Q: A histidine sits in a short loop between two helices of the target, a DUF2470 domain-containing protein from Synechococcales. How does this antibody Fv meet it?

Target: MAAEPLTPAISERICRHMNDDHSDAVLRYAHHYGGLTSATAASMTGVTAEAMTLEVNGETLSIPFDHMLTDSEDAHRTLVAMLRAMPAGADQGES

Starting Fv: VH: QITLKESGPTLVKPTQTLTLTCTFSGFSLEGDQVGGSWIRQPPGKALEWLALIDYIGEKYNNPSLKSRLTVTKDTSKNQVVLTMTNMDPVDTATYYCARVDMIGPMGYWGQGTLVTVSS VL: DIQMTQSPSSLSTSVGDRVTITCRASQGVENHLAWYQQKPGKAPKLLIYEASMRFSGVASRFSGSGSGTDFTFTISSLQPEDVATYFCQQSYEYPLTFGQGTKLEIK

In silico complex, binder last:
Amino acid sequence: MAAEPLTPAISERICRHMNDDHSDAVLRYAHHYGGLTSATAASMTGVTAEAMTLEVNGETLSIPFDHMLTDSEDAHRTLVAMLRAMPAGADQGES
Amino acid sequence: QITLKESGPTLVKPTQTLTLTCTFSGFSLEGDQVGGSWIRQPPGKALEWLALIDYIGEKYNNPSLKSRLTVTKDTSKNQVVLTMTNMDPVDTATYYCARVDMIGPMGYWGQGTLVTVSS
Amino acid sequence: DIQMTQSPSSLSTSVGDRVTITCRASQGVENHLAWYQQKPGKAPKLLIYEASMRFSGVASRFSGSGSGTDFTFTISSLQPEDVATYFCQQSYEYPLTFGQGTKLEIK
């Protein structure tokens, strides 16, 4: 189980996982990092070394990472870190 | 559709070794960067975590069960296997497997299998 | 080991009521906390992870909050199908540990 380079195929796999299991987290990325607090749904459409790309109401949102991702393990760690960095109370009344 | 299914004996005699297999469908242990965890629940009692093998193959056992536990992953069969030695009647429980991803939630569970340890 | 203590042990309330269940960790777990629902004879179902994130497919009436040692699980408007036992679980350190559960019933 080695780290894999961030190819388009690996990006699609990451996005599928996040959209299938963690769709509310994807929406929270759009709310918190993208400022789109009125959005009711979002999907992740890409992960590059520089940014994740979300689709929100038919529009593309790019959210930069705080570093250049090195591989698939770094991508997963960074997505988890960004989730954990959101305030625990930020979801109150907004869901 | 993601499913997990526990298989193995439902009746085990004291001192015997229990081997349970969790078979995953609808995703790949190799390709989808996930692992497996084993949890048990004695009838009417709280859940107890047993063992986990993560997506990179690191293994963790509940130290309360000492060296009785072995967890392994067979990516070619899409399976996670639990071995538990020296079974005792107090180990009678429903045994669950669950999928673990990098965030760490156990989002998908098998239906469980009751294992009874009795003479 | 990190002990997880839930309160109350059981709760009986009416359909439509707001339900609040708390979980306290014996030491800080940051936001590495999950909430599960378990109906009799069934496997647990993940509702909330990372203290406040709903797992996919979970109804929006379920929510979680808290960090560190004190966590709250809320059902905003109780439905008949929510009769179950609810557990918290920390994933901050091994061994993973569960709360003793809160049995929720409808009056």

A: That histidine, H22, lies where the heavy chain (HC) and light chain (LC) come together on the target. Binder residues carry those labels, unlabelled residues are the target's, and numbering is sequential along each chain. All structures and outcomes here are model predictions, untested by experiment.

Q: Is binding preserved, improved or reduced following HC M102F?

A: Greatly improved, by prediction, and this design becomes the incumbent, the one to beat. The CDR-H3 methionine rests against H76, whereas phenylalanine also reaches H17, M18 and V80. A broad ring probably fills this space between helices better than a flexible chain.

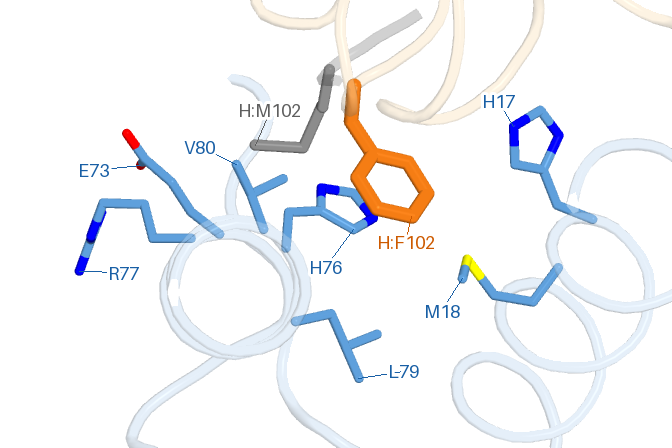
HC M102F is shown with target H17, M18, H76 and V80, the old side chain gray, the new one orange and the target's residues blue. Here and below, any dashes link polar atoms that lie close in one sampled model; a bond that most other predictions lack is treated as absent in the text.

Q: Is binding worse or better with HC F102Y?

A: Neither; it is predicted to be about unchanged, so phenylalanine stays. Tyrosine loses V80 but keeps H17, M18 and H76, suggesting that the ring matters and the hydroxyl adds little.

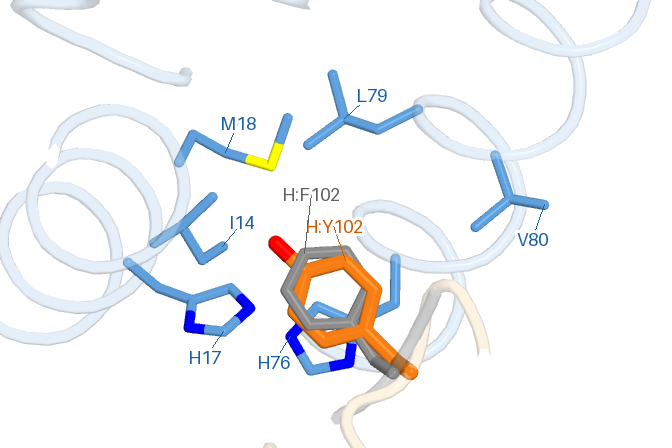
HC F102Y is shown with target H17, M18, H76 and V80.

Q: Does HC G31I/F102E outperform the incumbent?

A: No, it is predicted to underperform badly. In CDR-H1, isoleucine gains packing and a backbone hydrogen bond with R13, which glycine only grazes. Glutamate, however, forfeits the ring's packing and just brushes V80 and R84. That is the likelier cause, though the replacements are not separated.

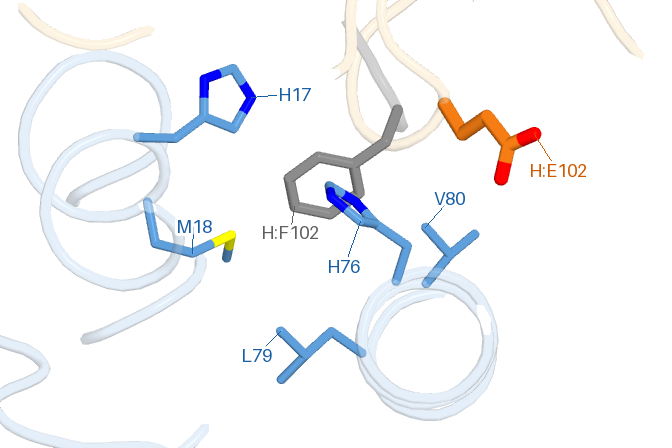
HC F102E is shown with target H17, M18, H76 and V80.

Q: Evaluate HC D101I: better binder, worse binder or equivalent?

A: A far worse binder, as modelled. This CDR-H3 aspartate hydrogen-bonds to H17 and H22, which an isoleucine side chain cannot do. The design has no reliable placement on the target, so its contacts are unknown.

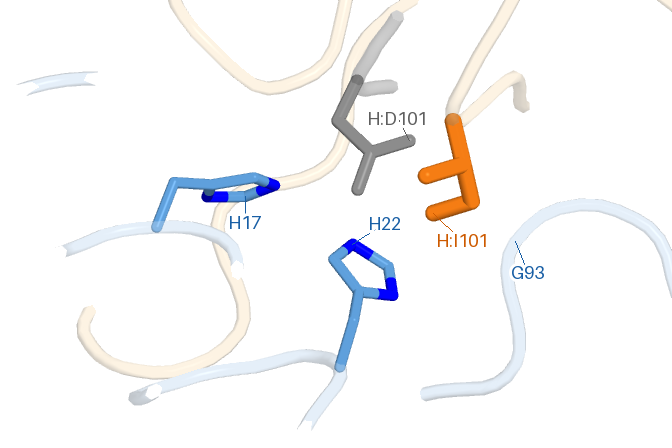
HC D101I appears beside target H17 and H22.

Q: What is the net effect of LC Y49F/S56A?

A: A large predicted loss in binding. Framework residue LC Y49 gives up its hydrogen bond to H22. In CDR-L2, LC S56 gives up side-chain hydrogen bonds to S23 and the backbone from D20 to S23. Packing and a backbone bond to D21 survive, pointing to one or both missing hydroxyls.

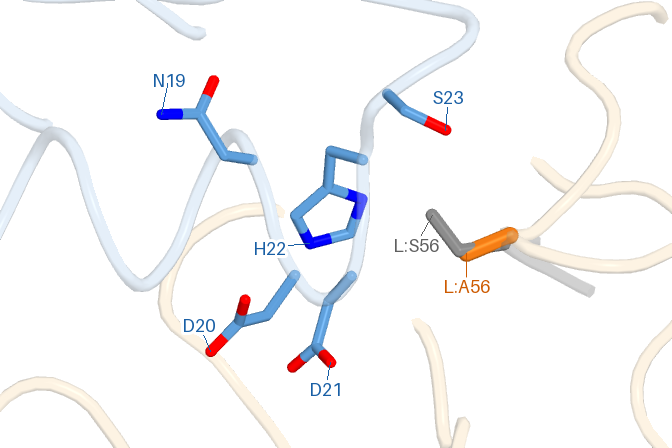
LC S56A appears beside target N19 through S23.

Q: Does LC S52K/S56R preserve, improve or reduce binding?

A: It sharply reduces computed binding. LC S52, in CDR-L2, hardly meets the target, but lysine there presses against the like-charged R28. Arginine forms a salt bridge with D21 at the expense of the LC S56 hydrogen bonds. Either replacement could be responsible.

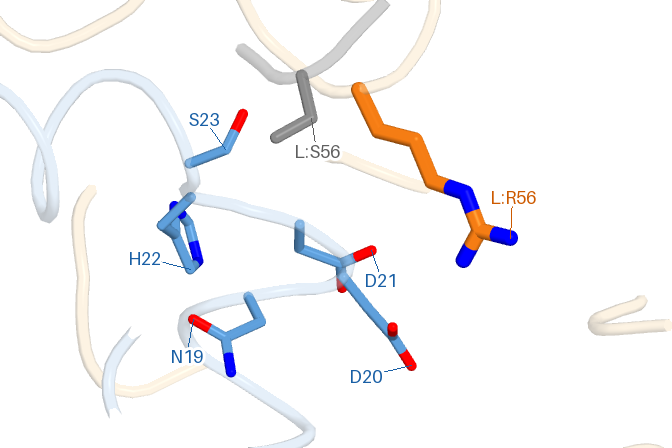
LC S56R appears beside target N19 through S23.

Q: Is binding worse or better with LC R54P/F55Y?

A: Much worse, in the prediction. Proline packs against D24, which arginine only skims, and tyrosine keeps phenylalanine's contacts with D21 and H22. The contacts don't explain the drop; proline might strain CDR-L2.

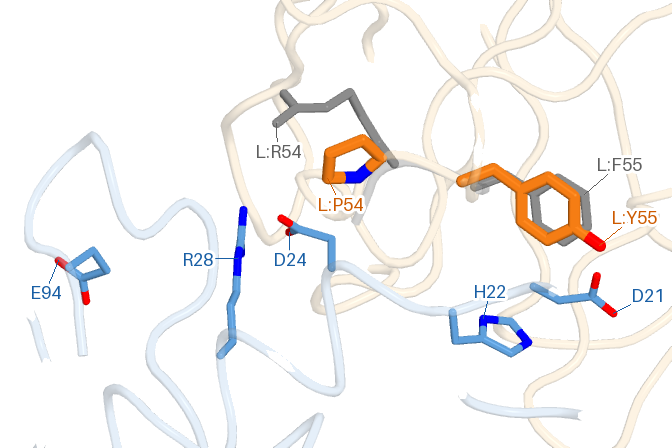
LC R54P/F55Y is drawn with target D21, H22 and D24.

Q: Is it fair to say that HC F102P outperforms the incumbent?

A: No, its predicted binding falls far short. Proline retains H76 but loses H17, M18 and V80. It presumably leaves the ring's space unfilled and may also constrain the loop.

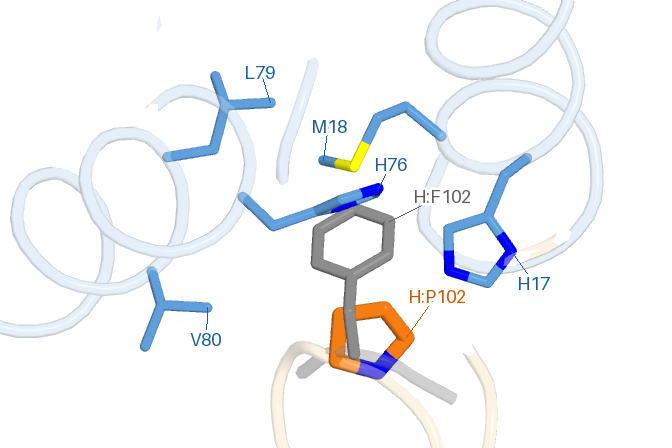
HC F102P is drawn with target H17, M18, H76 and V80.

Q: How does HC Y108W rate: better, worse or equivalent?

A: Equivalent in the model, so tyrosine stays. Both CDR-H3 side chains lie against D21 and hydrogen-bond to it, so either aromatic donor seems to serve.

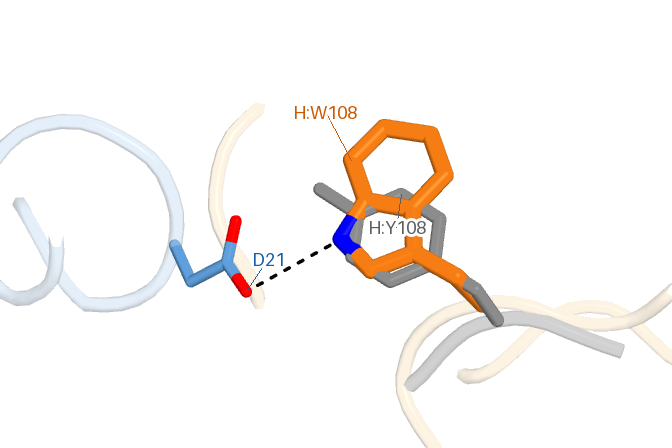
HC Y108W is drawn with target D21.

Q: What is the net effect of giving the incumbent LC H32Q?

A: A gain in predicted binding, making this the new incumbent. In CDR-L1, histidine and glutamine both pack against R84 and hydrogen-bond to it, so the contacts leave the gain unexplained. The flexible amide may simply fit the arginine better.

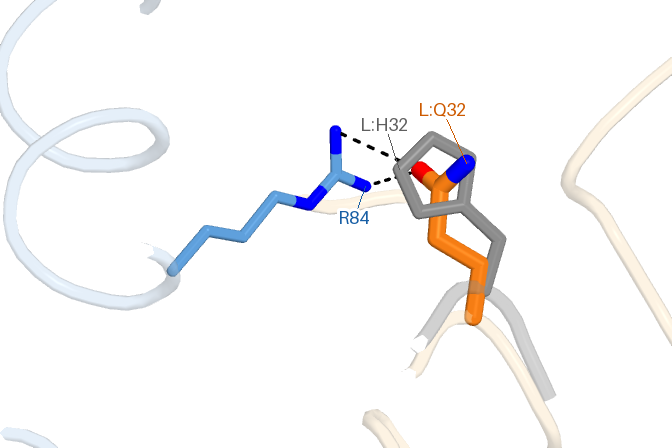
LC H32Q is shown beside target R84.

Q: Is binding preserved, improved or reduced following HC D101F?

A: Heavily reduced, the model predicts, with no trustworthy bound arrangement. Phenylalanine cannot reproduce aspartate's hydrogen bonds to H17 and H22, and its bulk may be hard to accommodate.

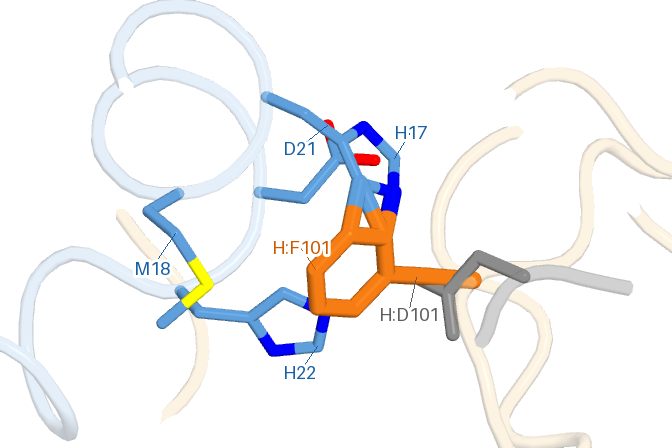
HC D101F is shown with target H17, M18, D21 and H22.

Q: Is binding worse or better with HC D101L?

A: Worse, as computed. Leucine settles against D21 and H22 and removes a like-charge pairing with D21, but the hydrogen bonds to the histidines disappear. They appear to be worth more than the relief from repulsion.

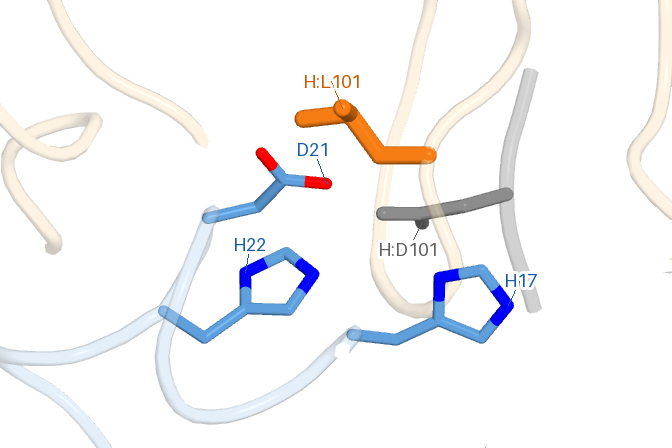
HC D101L is shown with target H17, D21 and H22.

Q: Does HC R99K/LC S56T outperform the incumbent?

A: No, it is expected to bind far worse. HC R99 in CDR-H3 forms a salt bridge with D21, and LC S56 grips the surrounding backbone. The replacements keep the charge and hydroxyl, yet no dependable complex emerges. Exact shape may matter at either position or both.

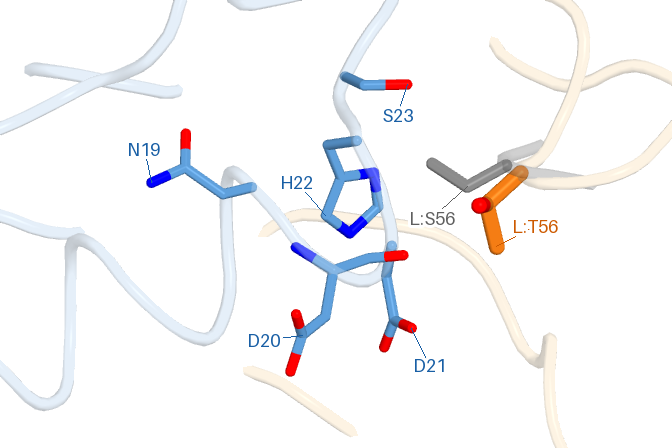
LC S56T is laid onto the earlier design's pose, beside target N19 through S23.

Q: Evaluate HC P105V/LC M53F: better, worse or equivalent?

A: A better binder by prediction, and both replacements join the incumbent. Valine in CDR-H3 touches H22, as proline does. In CDR-L2, phenylalanine keeps methionine's contacts with A25, R28 and L83 while trading D24 for M86. A ring plausibly suits this largely nonpolar patch, but neither replacement can be credited alone.

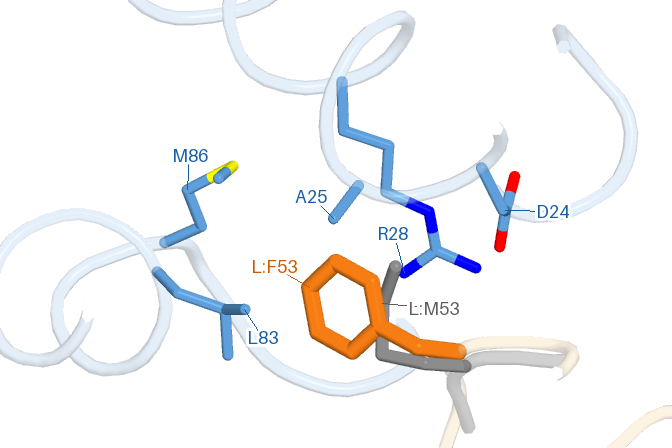
LC M53F is drawn with target D24, A25, R28, L83 and M86.

Q: What is the net effect of LC Y49R?

A: A steep loss in predicted binding. Tyrosine both leans on H22 and hydrogen-bonds to it. A flexible, charged arginine probably cannot do the same, though the modelled complex is too uncertain to show its contacts.

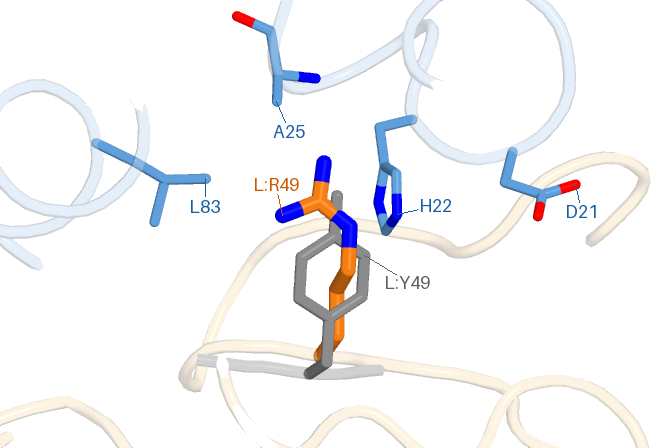
LC Y49R is laid onto the earlier design's pose, near target D21, H22, A25 and L83.

Q: Does HC I56M preserve, improve or reduce binding?

A: It preserves computed binding, and the incumbent stands. This CDR-H2 position exchanges contact with A2 for packing against E73 and a backbone hydrogen bond to M1, apparently an even trade.

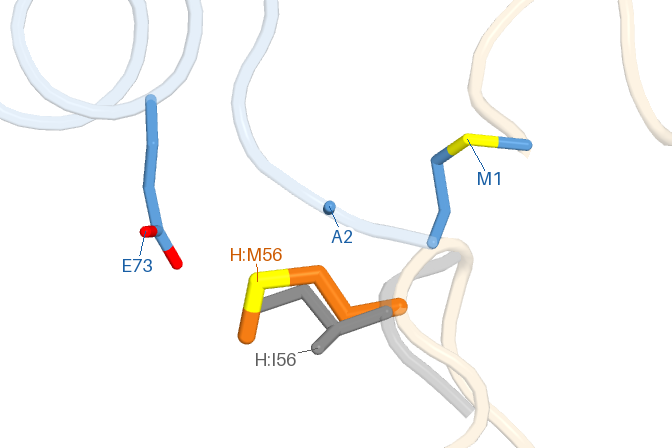
HC I56M appears with target M1, A2 and E73.

Q: Is binding worse or better with HC F102S?

A: Worse, according to the prediction. Serine still touches H76 and adds a hydrogen bond to it, but that seems too little to replace the ring's packing against H17, M18 and V80.

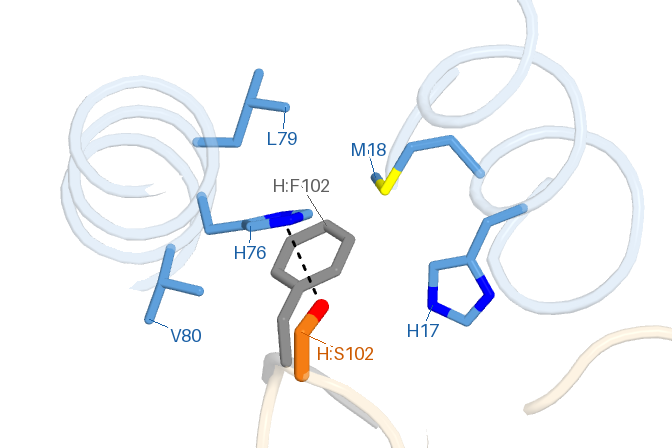
HC F102S appears with target H17, M18, H76 and V80.

Q: Which design comes out best overall?

A: The one carrying HC M102F/P105V and LC H32Q/M53F. It is predicted to bind far better than the start, with a confidently modelled interface.

Its sequence: VH: QITLKESGPTLVKPTQTLTLTCTFSGFSLEGDQVGGSWIRQPPGKALEWLALIDYIGEKYNNPSLKSRLTVTKDTSKNQVVLTMTNMDPVDTATYYCARVDFIGVMGYWGQGTLVTVSS VL: DIQMTQSPSSLSTSVGDRVTITCRASQGVENQLAWYQQKPGKAPKLLIYEASFRFSGVASRFSGSGSGTDFTFTISSLQPEDVATYFCQQSYEYPLTFGQGTKLEIK

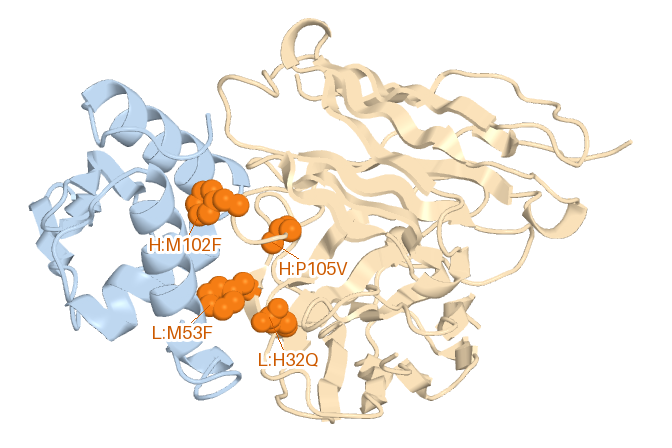
The whole final complex has the target pale blue, the binder pale orange and side chains that differ from the start as orange spheres.

Q: What does this target want from a binder?

A: The predictions favor an aromatic ring, phenylalanine or tyrosine, at HC 102 against H17, M18 and H76, next to an aspartate at HC 101 that hydrogen-bonds to H17 and H22. Around D21 and H22 they favor keeping LC Y49, LC S56 and HC R99, although the evidence for the last two comes only from paired replacements. Glutamine is preferred to histidine at LC 32, facing R84, and LC F53 with HC V105 is favored as a pair. HC 108 tolerates tryptophan, and HC 56 methionine.

They argue against proline or serine at HC 102, hydrophobic side chains at HC 101 and arginine at LC 49. Glutamate at HC 102, lysine at LC 52 and proline at LC 54 are suspect, each appearing only within a losing pair. Overall, the model favors a ring between the helices and closely fitted polar partners around the H22 loop.